A proline sits in a loop on the surface of PqqD, flanked by a phenylalanine and a glutamate, with arginines close by. Its ring offers a binder a small nonpolar knob, and its backbone oxygen can accept a hydrogen bond. The target here is this peptide chaperone of pyrroloquinoline quinone biosynthesis, from an unclassified Alteromonas, and the design is an 85-residue minibinder.

Target sequence: MSCREVLMTMSNSQDSVSDNVTGSGLTQELTQELSQKLAKAPKLNRLFRLQFEKAQDCHVLLFPEGMIKLNPSAAEILTRVDGVKTQQEICDELRVAFPDAPEDLDEDVKAFLLHAEEKKWVVYVE

Starting binder: MIELKEEHIELLKKYLSKEDFEAFKANIGKYKAYFADPSKYESYFLKQTLVVFYKDDDEPVIMLFILKDENGNYRGIVDVDGLIR

Predicted complex (target, then binder):
Amino acid sequence: MSCREVLMTMSNSQDSVSDNVTGSGLTQELTQELSQKLAKAPKLNRLFRLQFEKAQDCHVLLFPEGMIKLNPSAAEILTRVDGVKTQQEICDELRVAFPDAPEDLDEDVKAFLLHAEEKKWVVYVE
Amino acid sequence: MIELKEEHIELLKKYLSKEDFEAFKANIGKYKAYFADPSKYESYFLKQTLVVFYKDDDEPVIMLFILKDENGNYRGIVDVDGLIR
């Protein structure tokens, strides 16, 4: 997919996707996929730039057709995304930086990064 | 025709470092460029984006984001990756 096609997809995408998972267990393939992703490092998509904007007093994601304001939690996660640190390493850094973080921090980081990948903000590298 | 226009080159000269602009110029025939339209998203601070690509594989090389600062002045944020030196 070319750079322009990715930009057009992000601009025009309005999808509500409902996955009906009625199964009573995960397959070994799903468990293996999750394990492989835990060993991979997320990286910002080439088309996005994370930037602190003083005029807005927040971090933003800049991309050719727009700018997305980030809440503080999203910013803390994304500033640690560098294509080197794995998802678990990012969680570990966040627990050191925020020692009062709730027990579900790891699940929140996982959910955010899955959402970010779905929106094409990040990609995973090995 | 999809080719670099003079206005693209003038913006790049204004906002790229001297080293990056000279590298860009040395291979100018390899690039194409266009202005992105920021109208769909929150954009009253982001006014214009220039994207420069390699002609052959559509790989982005330079993104120049032009913003309006708190004093009403324009400034550029430049993202360069894969520029031939």

All structures and binding outcomes here are predictions, with no experiment behind them. The binder meets the target with its strands and their neighboring loops. Each mutant carries replacements chosen by a script and is compared with the incumbent, the best design so far.

## Mutant 1: T49S

Binder T49, on strand 2, rests against target P64 and hydrogen-bonds to its backbone. With serine there, predicted affinity is essentially unchanged, and the starting design stays. S49 keeps both interactions, suggesting that threonine's methyl group is dispensable. Elsewhere, binder Y34 picks up target P64 and E65, while binder A36 and M63 leave P64 and binder Y41 leaves target F63.

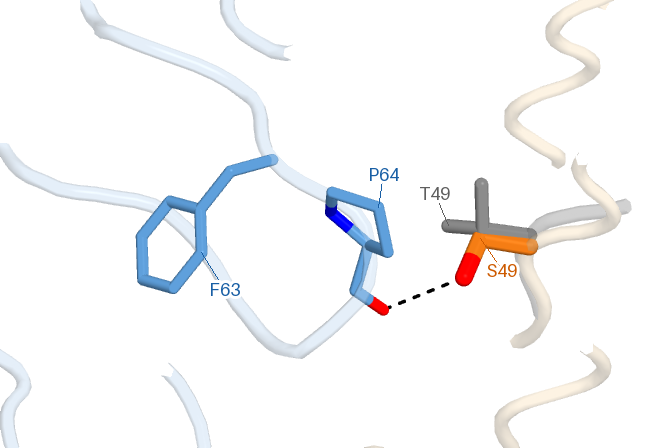
T49S beside target F63 and P64, with the old side chain gray, the new one orange and target residues blue. The close-ups each come from a single predicted structure, whose polar contacts are dashed; the text follows the consensus of the predictions, so the two can differ.

## Mutant 2: F65Y

On strand 3, binder F65 lies against target R49, L62 and F63. Adding a hydroxyl to its ring is computed to be unfavorable, so phenylalanine remains. Y65 keeps those neighbors and gains a hydrogen bond to the backbone of target L47, and the surrounding contacts shift as they do with T49S. The new bond may not repay the cost of stripping water from a hydroxyl in this largely nonpolar spot.

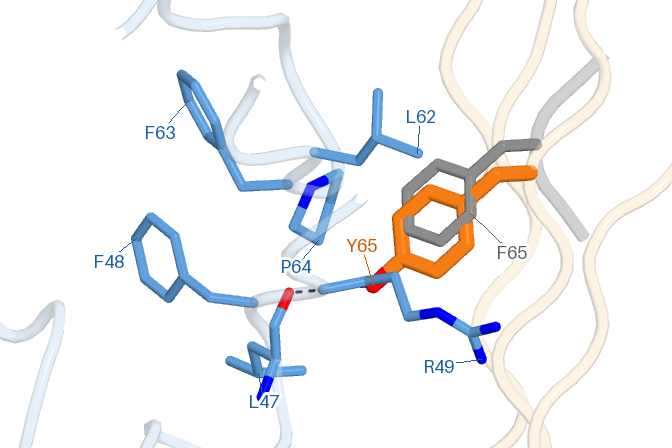
F65Y among target L47, F48, R49, L62, F63 and P64.

## Mutant 3: L67H

Binder L67, further along strand 3, only grazes target E53. The histidine mutant scores far below the incumbent and is dropped. It has no reliably predicted binding position, so there are no new contacts to inspect. Leucine's faint contact does not explain such a loss; it may instead support the binder's fold or the nonpolar edge of the interface.

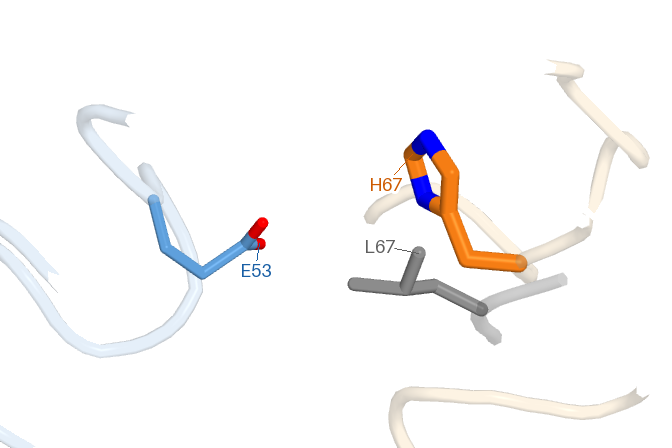
L67H next to target E53.

## Mutant 4: L67D

The same leucine, at the fringe of target E53, now becomes aspartate. Predicted affinity is far lower, and L67 stays. Again the binder cannot be placed with confidence. Repulsion from E53 could contribute, but would not account for histidine. A need for a hydrophobic side chain that suits a strand fits both results better.

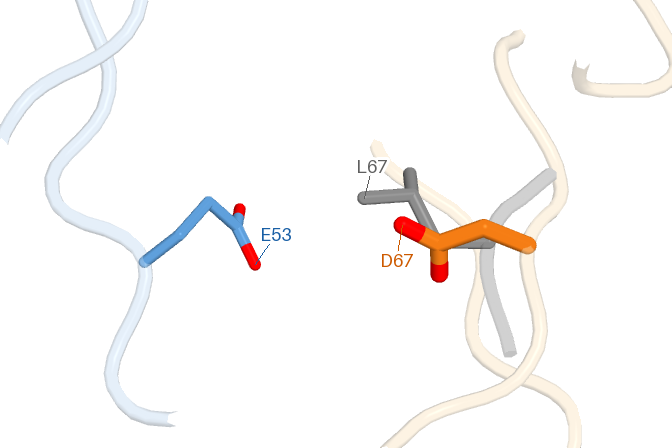
L67D near target E53, with the mutant laid onto the earlier design's pose.

## Mutant 5: P38F

Binder P38 sits in a loop, just brushing target E65. Phenylalanine here is expected to enhance affinity, and this mutant becomes the incumbent. F38 lies against target E65 and G66, probably because its larger ring reaches surface that proline cannot. Binder Y34 also settles onto target P64 and E65 as A36, Y41 and M63 shed contacts, but similar shifts accompany T49S without any benefit.

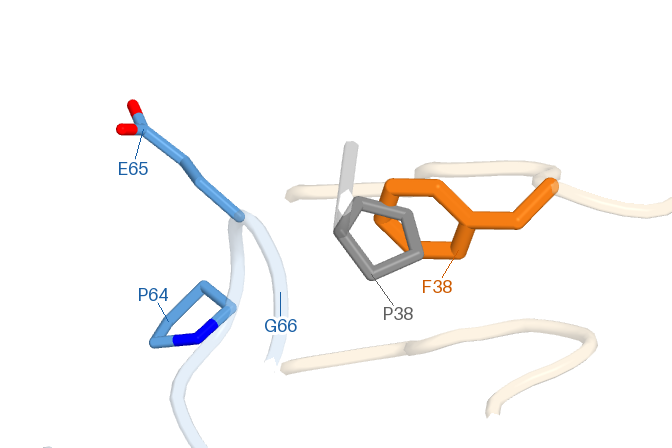
P38F with target P64, E65 and G66, the old binder laid onto the new pose.

## Mutant 6: A36G

In the new incumbent, binder A36 on strand 1 is at the very edge of target P64. Trimming it to glycine leaves the design scoring about level, so alanine is retained. G36 has no lasting target contact. Binder E70 gains a contact with target A55, and binder D79 loses a salt bridge to target R49. The alanine methyl appears to add little.

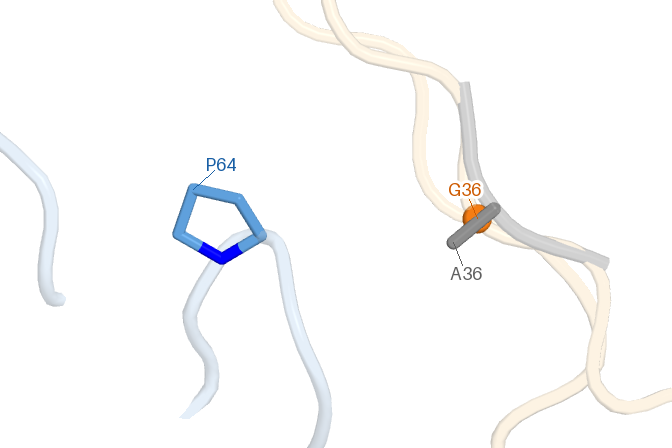
A36G near target P64.

## Mutant 7: T49V

Valine matches the shape of binder T49 but lacks the hydroxyl that bonds to the backbone of target P64. The mutant scores below the incumbent and is set aside. V49 still touches P64, without the hydrogen bond. Binder Y34 bonds to that backbone instead and gives up its packing against target E65. Since serine is tolerated, the hydroxyl looks like the useful part of position 49.

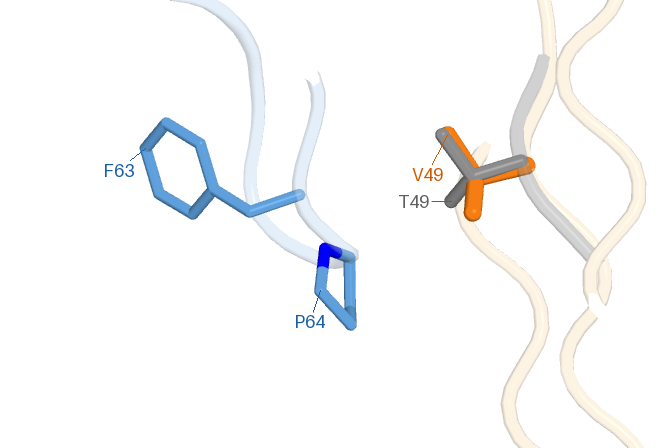
T49V beside target F63 and P64.

## Mutant 8: M63R

Binder M63, on strand 3, leans on target R46 and L47. Arginine in its place is expected to reduce affinity, and methionine stays. R63 trades that packing for hydrogen bonds to the backbone of target R46 and F48. Binder F53 and F65 gain contacts with target L47 and R49 respectively, while binder Y34 leaves target E65. Lost nonpolar contact and a positive charge near the target's arginines are both plausible costs.

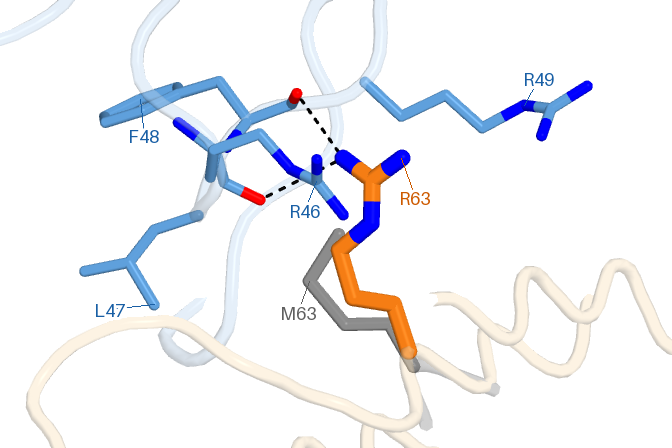
M63R with target R46, L47, F48 and R49.

## Mutant 9: M63Y+F65Y

Two strand 3 residues become tyrosine: M63, which touches target R46 and L47, and F65, which touches target L62 and F63. The pair is computed to be strongly unfavorable and is not kept.

Both tyrosines retain the old partners. Y63 adds a hydrogen bond to the R46 backbone, Y65 reaches target R49, and binder E59 forms a salt bridge with R46. These added contacts do not explain the decline. F65Y is already unfavorable alone, and a second bulky polar ring may crowd the strand.

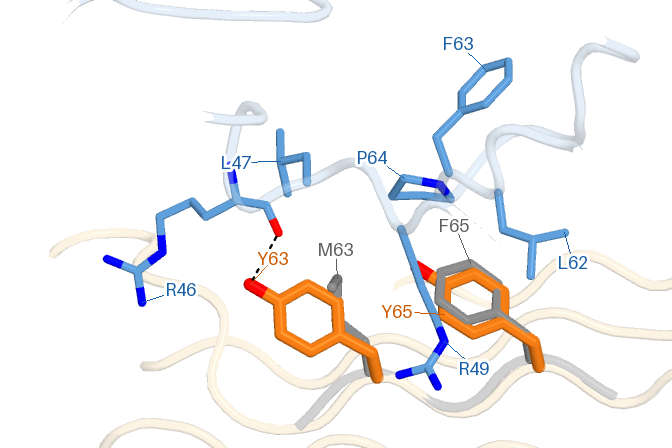
M63Y+F65Y among target R46, L47, R49, L62, F63 and P64.

## Mutant 10: P60Y+M63V

Binder loop residue P60 and strand residue M63 both rest on target R46 and L47, and the P60 backbone hydrogen-bonds to R46. With tyrosine and valine in their places, predicted affinity is much lower, and the incumbent holds. No dependable model of the complex emerges. Losing proline may loosen the loop, and valine may be too short to cover the patch, but the two effects cannot be separated.

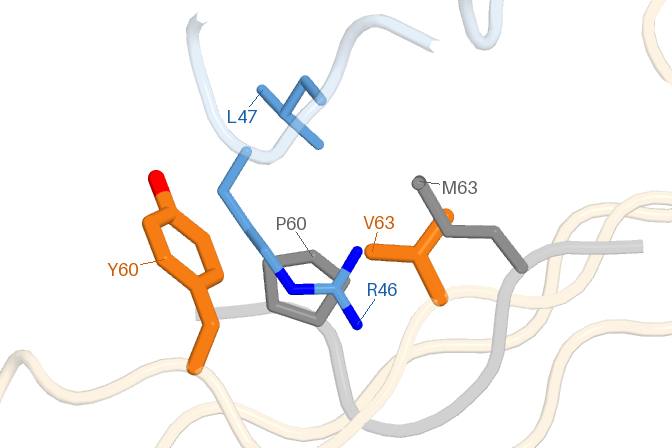
P60Y+M63V near target R46 and L47, with the mutant laid onto the earlier design's pose.

## Mutant 11: V51T

Binder V51, on strand 2, contacts target P64. Threonine swaps one of its methyl groups for a hydroxyl. This mutant scores above the incumbent and takes over, carrying V51T forward with P38F. T51 touches the same proline and makes no new bond to the target, so the contacts leave the gain unexplained. Perhaps a hydroxyl suits a partly exposed position while the branched shape preserves the fit.

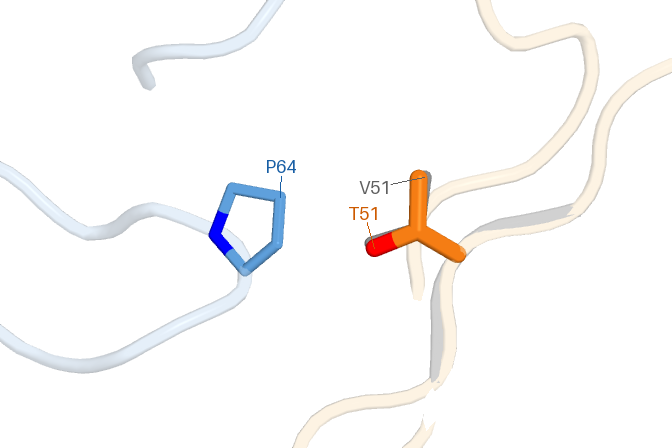
V51T against target P64, the old binder laid onto the new pose.

## Mutant 12: Y54L

Binder Y54, also on strand 2, has no persistent contact with the target. Replacing it with leucine is computed to be neutral, and tyrosine stays. L54 does not engage the target either, which probably explains why the change matters so little.

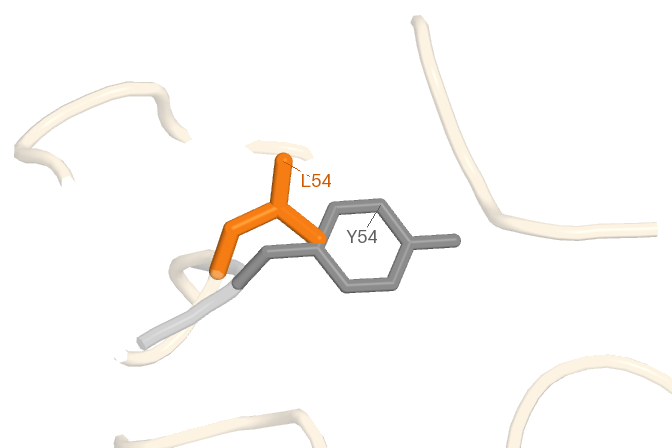
Y54L, with no target residue close enough to be drawn.

## Mutant 13: Y34F+I62D

Binder Y34, on strand 1, lies against target P64 and E65, whereas I62 on strand 3 has no regular target partner. Changing them to phenylalanine and aspartate is expected to reduce affinity sharply, and neither is adopted. The predicted complex is too uncertain to supply contacts. A charge at position 62 might disrupt the binder's own hydrophobic packing, though this mutant alone cannot assign the blame.

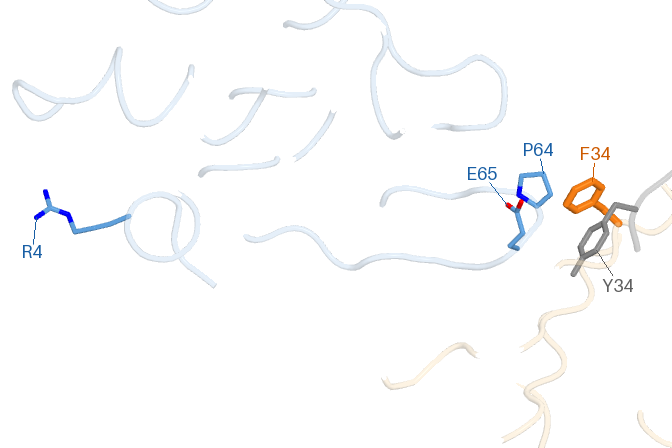
The Y34F replacement with target R4, P64 and E65.

## Mutant 14: F38H

Binder F38 covers target E65 and G66 from its loop. Histidine there scores on a par with the incumbent, which keeps phenylalanine. H38 exchanges the packing for a hydrogen bond to the E65 backbone. The position seems to accept either kind of ring, with a polar interaction making up for a nonpolar one.

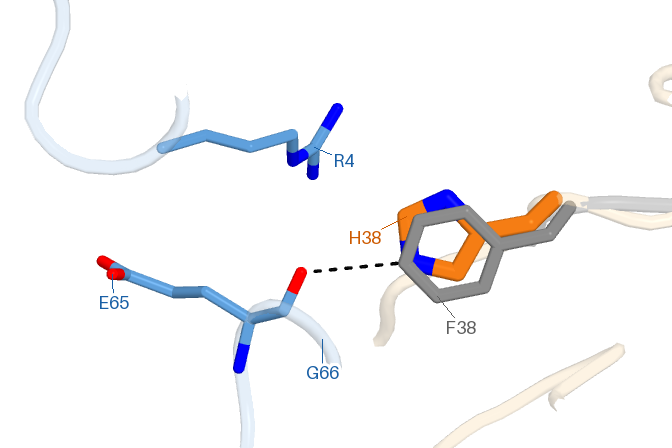
F38H with target R4, E65 and G66.

## Mutant 15: Y34F+D79N

Binder Y34 touches target P64 and E65, and D79 on strand 4 lies against target R49 and forms a salt bridge with it. Removing the hydroxyl from one and the charge from the other leaves predicted affinity about the same, so the incumbent stands.

F34 keeps its packing, N79 stays against R49 with a hydrogen bond, and binder E59 gains a salt bridge to target R46. A neutral partner for R49 appears sufficient in this setting. Tolerance of Y34F here also points to I62D as the likely problem in mutant 13.

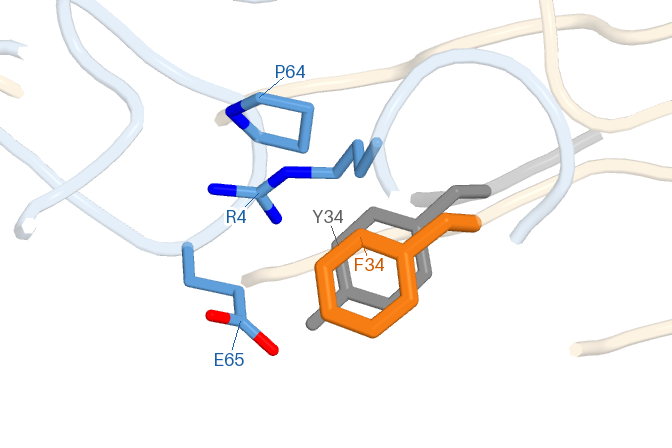
The Y34F replacement beside target R4, P64 and E65.

## Mutant 16: I77N

Binder I77, on strand 4, sits across target R49 and Q51. Asparagine is computed to be unfavorable and is discarded. N77 hydrogen-bonds to Q51 but loses the packing. Among other shifts, binder P60 and M63 stop packing against target R46, and binder Y44 loses its bond to the backbone of target M67. The carbon-rich stems of arginine and glutamine likely prefer a nonpolar neighbor here.

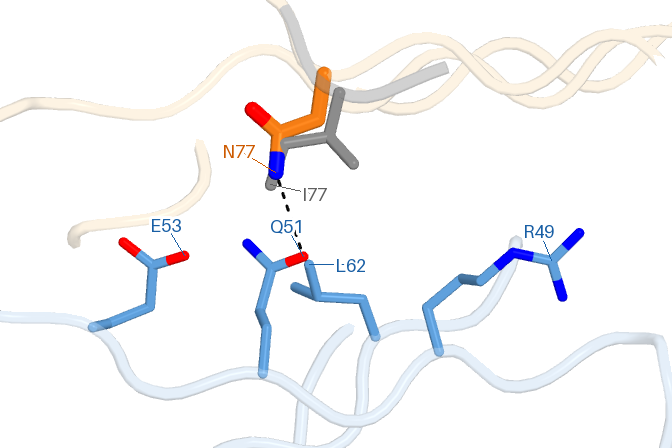
I77N among target R49, Q51, E53 and L62.

## Mutant 17: F45P+I77V

Binder loop residue F45, which touches target Q56, becomes proline, while I77, against target R49 and Q51, shortens to valine. Predicted affinity is higher, and both replacements enter the incumbent.

P45 contacts target Q56 and M67, and V77 preserves the packing that asparagine loses. Binder F38 no longer rests on target G66, nor binder Y44 on M67. Proline may steady the loop while valine supplies enough nonpolar surface, but neither can be credited alone.

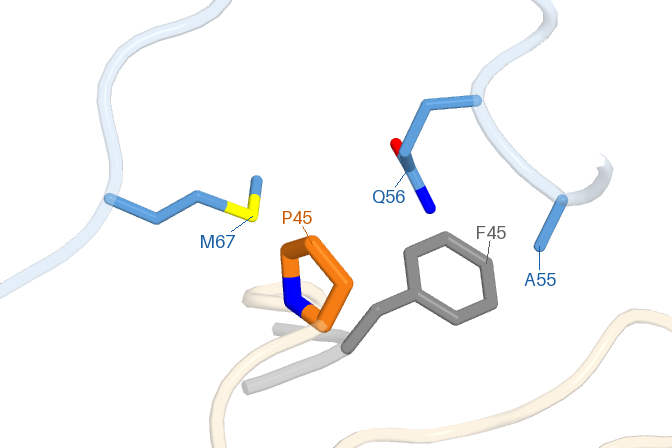
The F45P replacement with target A55, Q56 and M67.

## What this target wants

The best design combines P38F+F45P+V51T+I77V. It scores far above the starting binder, and its interface is predicted with confidence.

Final binder: MIELKEEHIELLKKYLSKEDFEAFKANIGKYKAYFADFSKYESYPLKQTLTVFYKDDDEPVIMLFILKDENGNYRGVVDVDGLIR

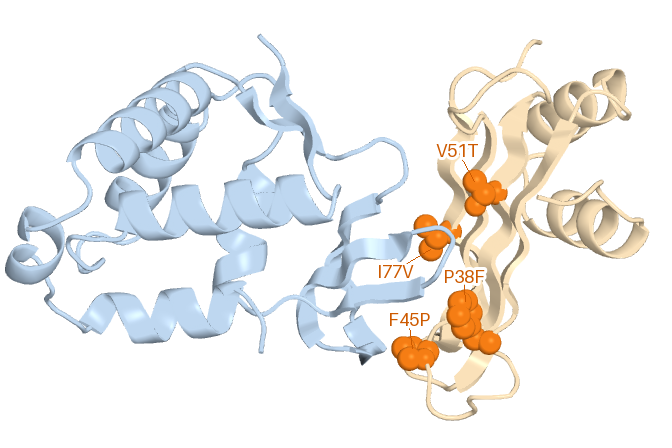
The final complex, with the target pale blue, the binder pale orange and side chains that differ from the start as orange spheres.

Around target P64 and E65, the predictions favor rings at binder positions 34 and 38, a small hydroxyl-bearing residue at 49 to bond with the proline's backbone, and threonine over valine at 51. Nearby, binder P45, favored together with V77, meets target Q56 and M67, while binder Y44 bonds to the M67 backbone.

Across the rest of the site, they favor nonpolar side chains: binder P60 and M63 on target R46 and L47, F65 on target R49, L62 and F63, L67 beside target L62, and valine or isoleucine at 77 on target R49 and Q51. Salt bridges complete the modelled interface, pairing binder R75, D79 and D81 with target E53, R49 and R46 respectively, although asparagine at 79 is tolerated alongside Y34F.

The predictions argue against removing the hydroxyl at binder position 49, adding polarity or charge at 63, 65, 67 or 77, and probably placing a charge at 62. At 63, 65 and 77, mutants gain hydrogen bonds and still score below the incumbent, so preserving the nonpolar fit there looks like the better choice.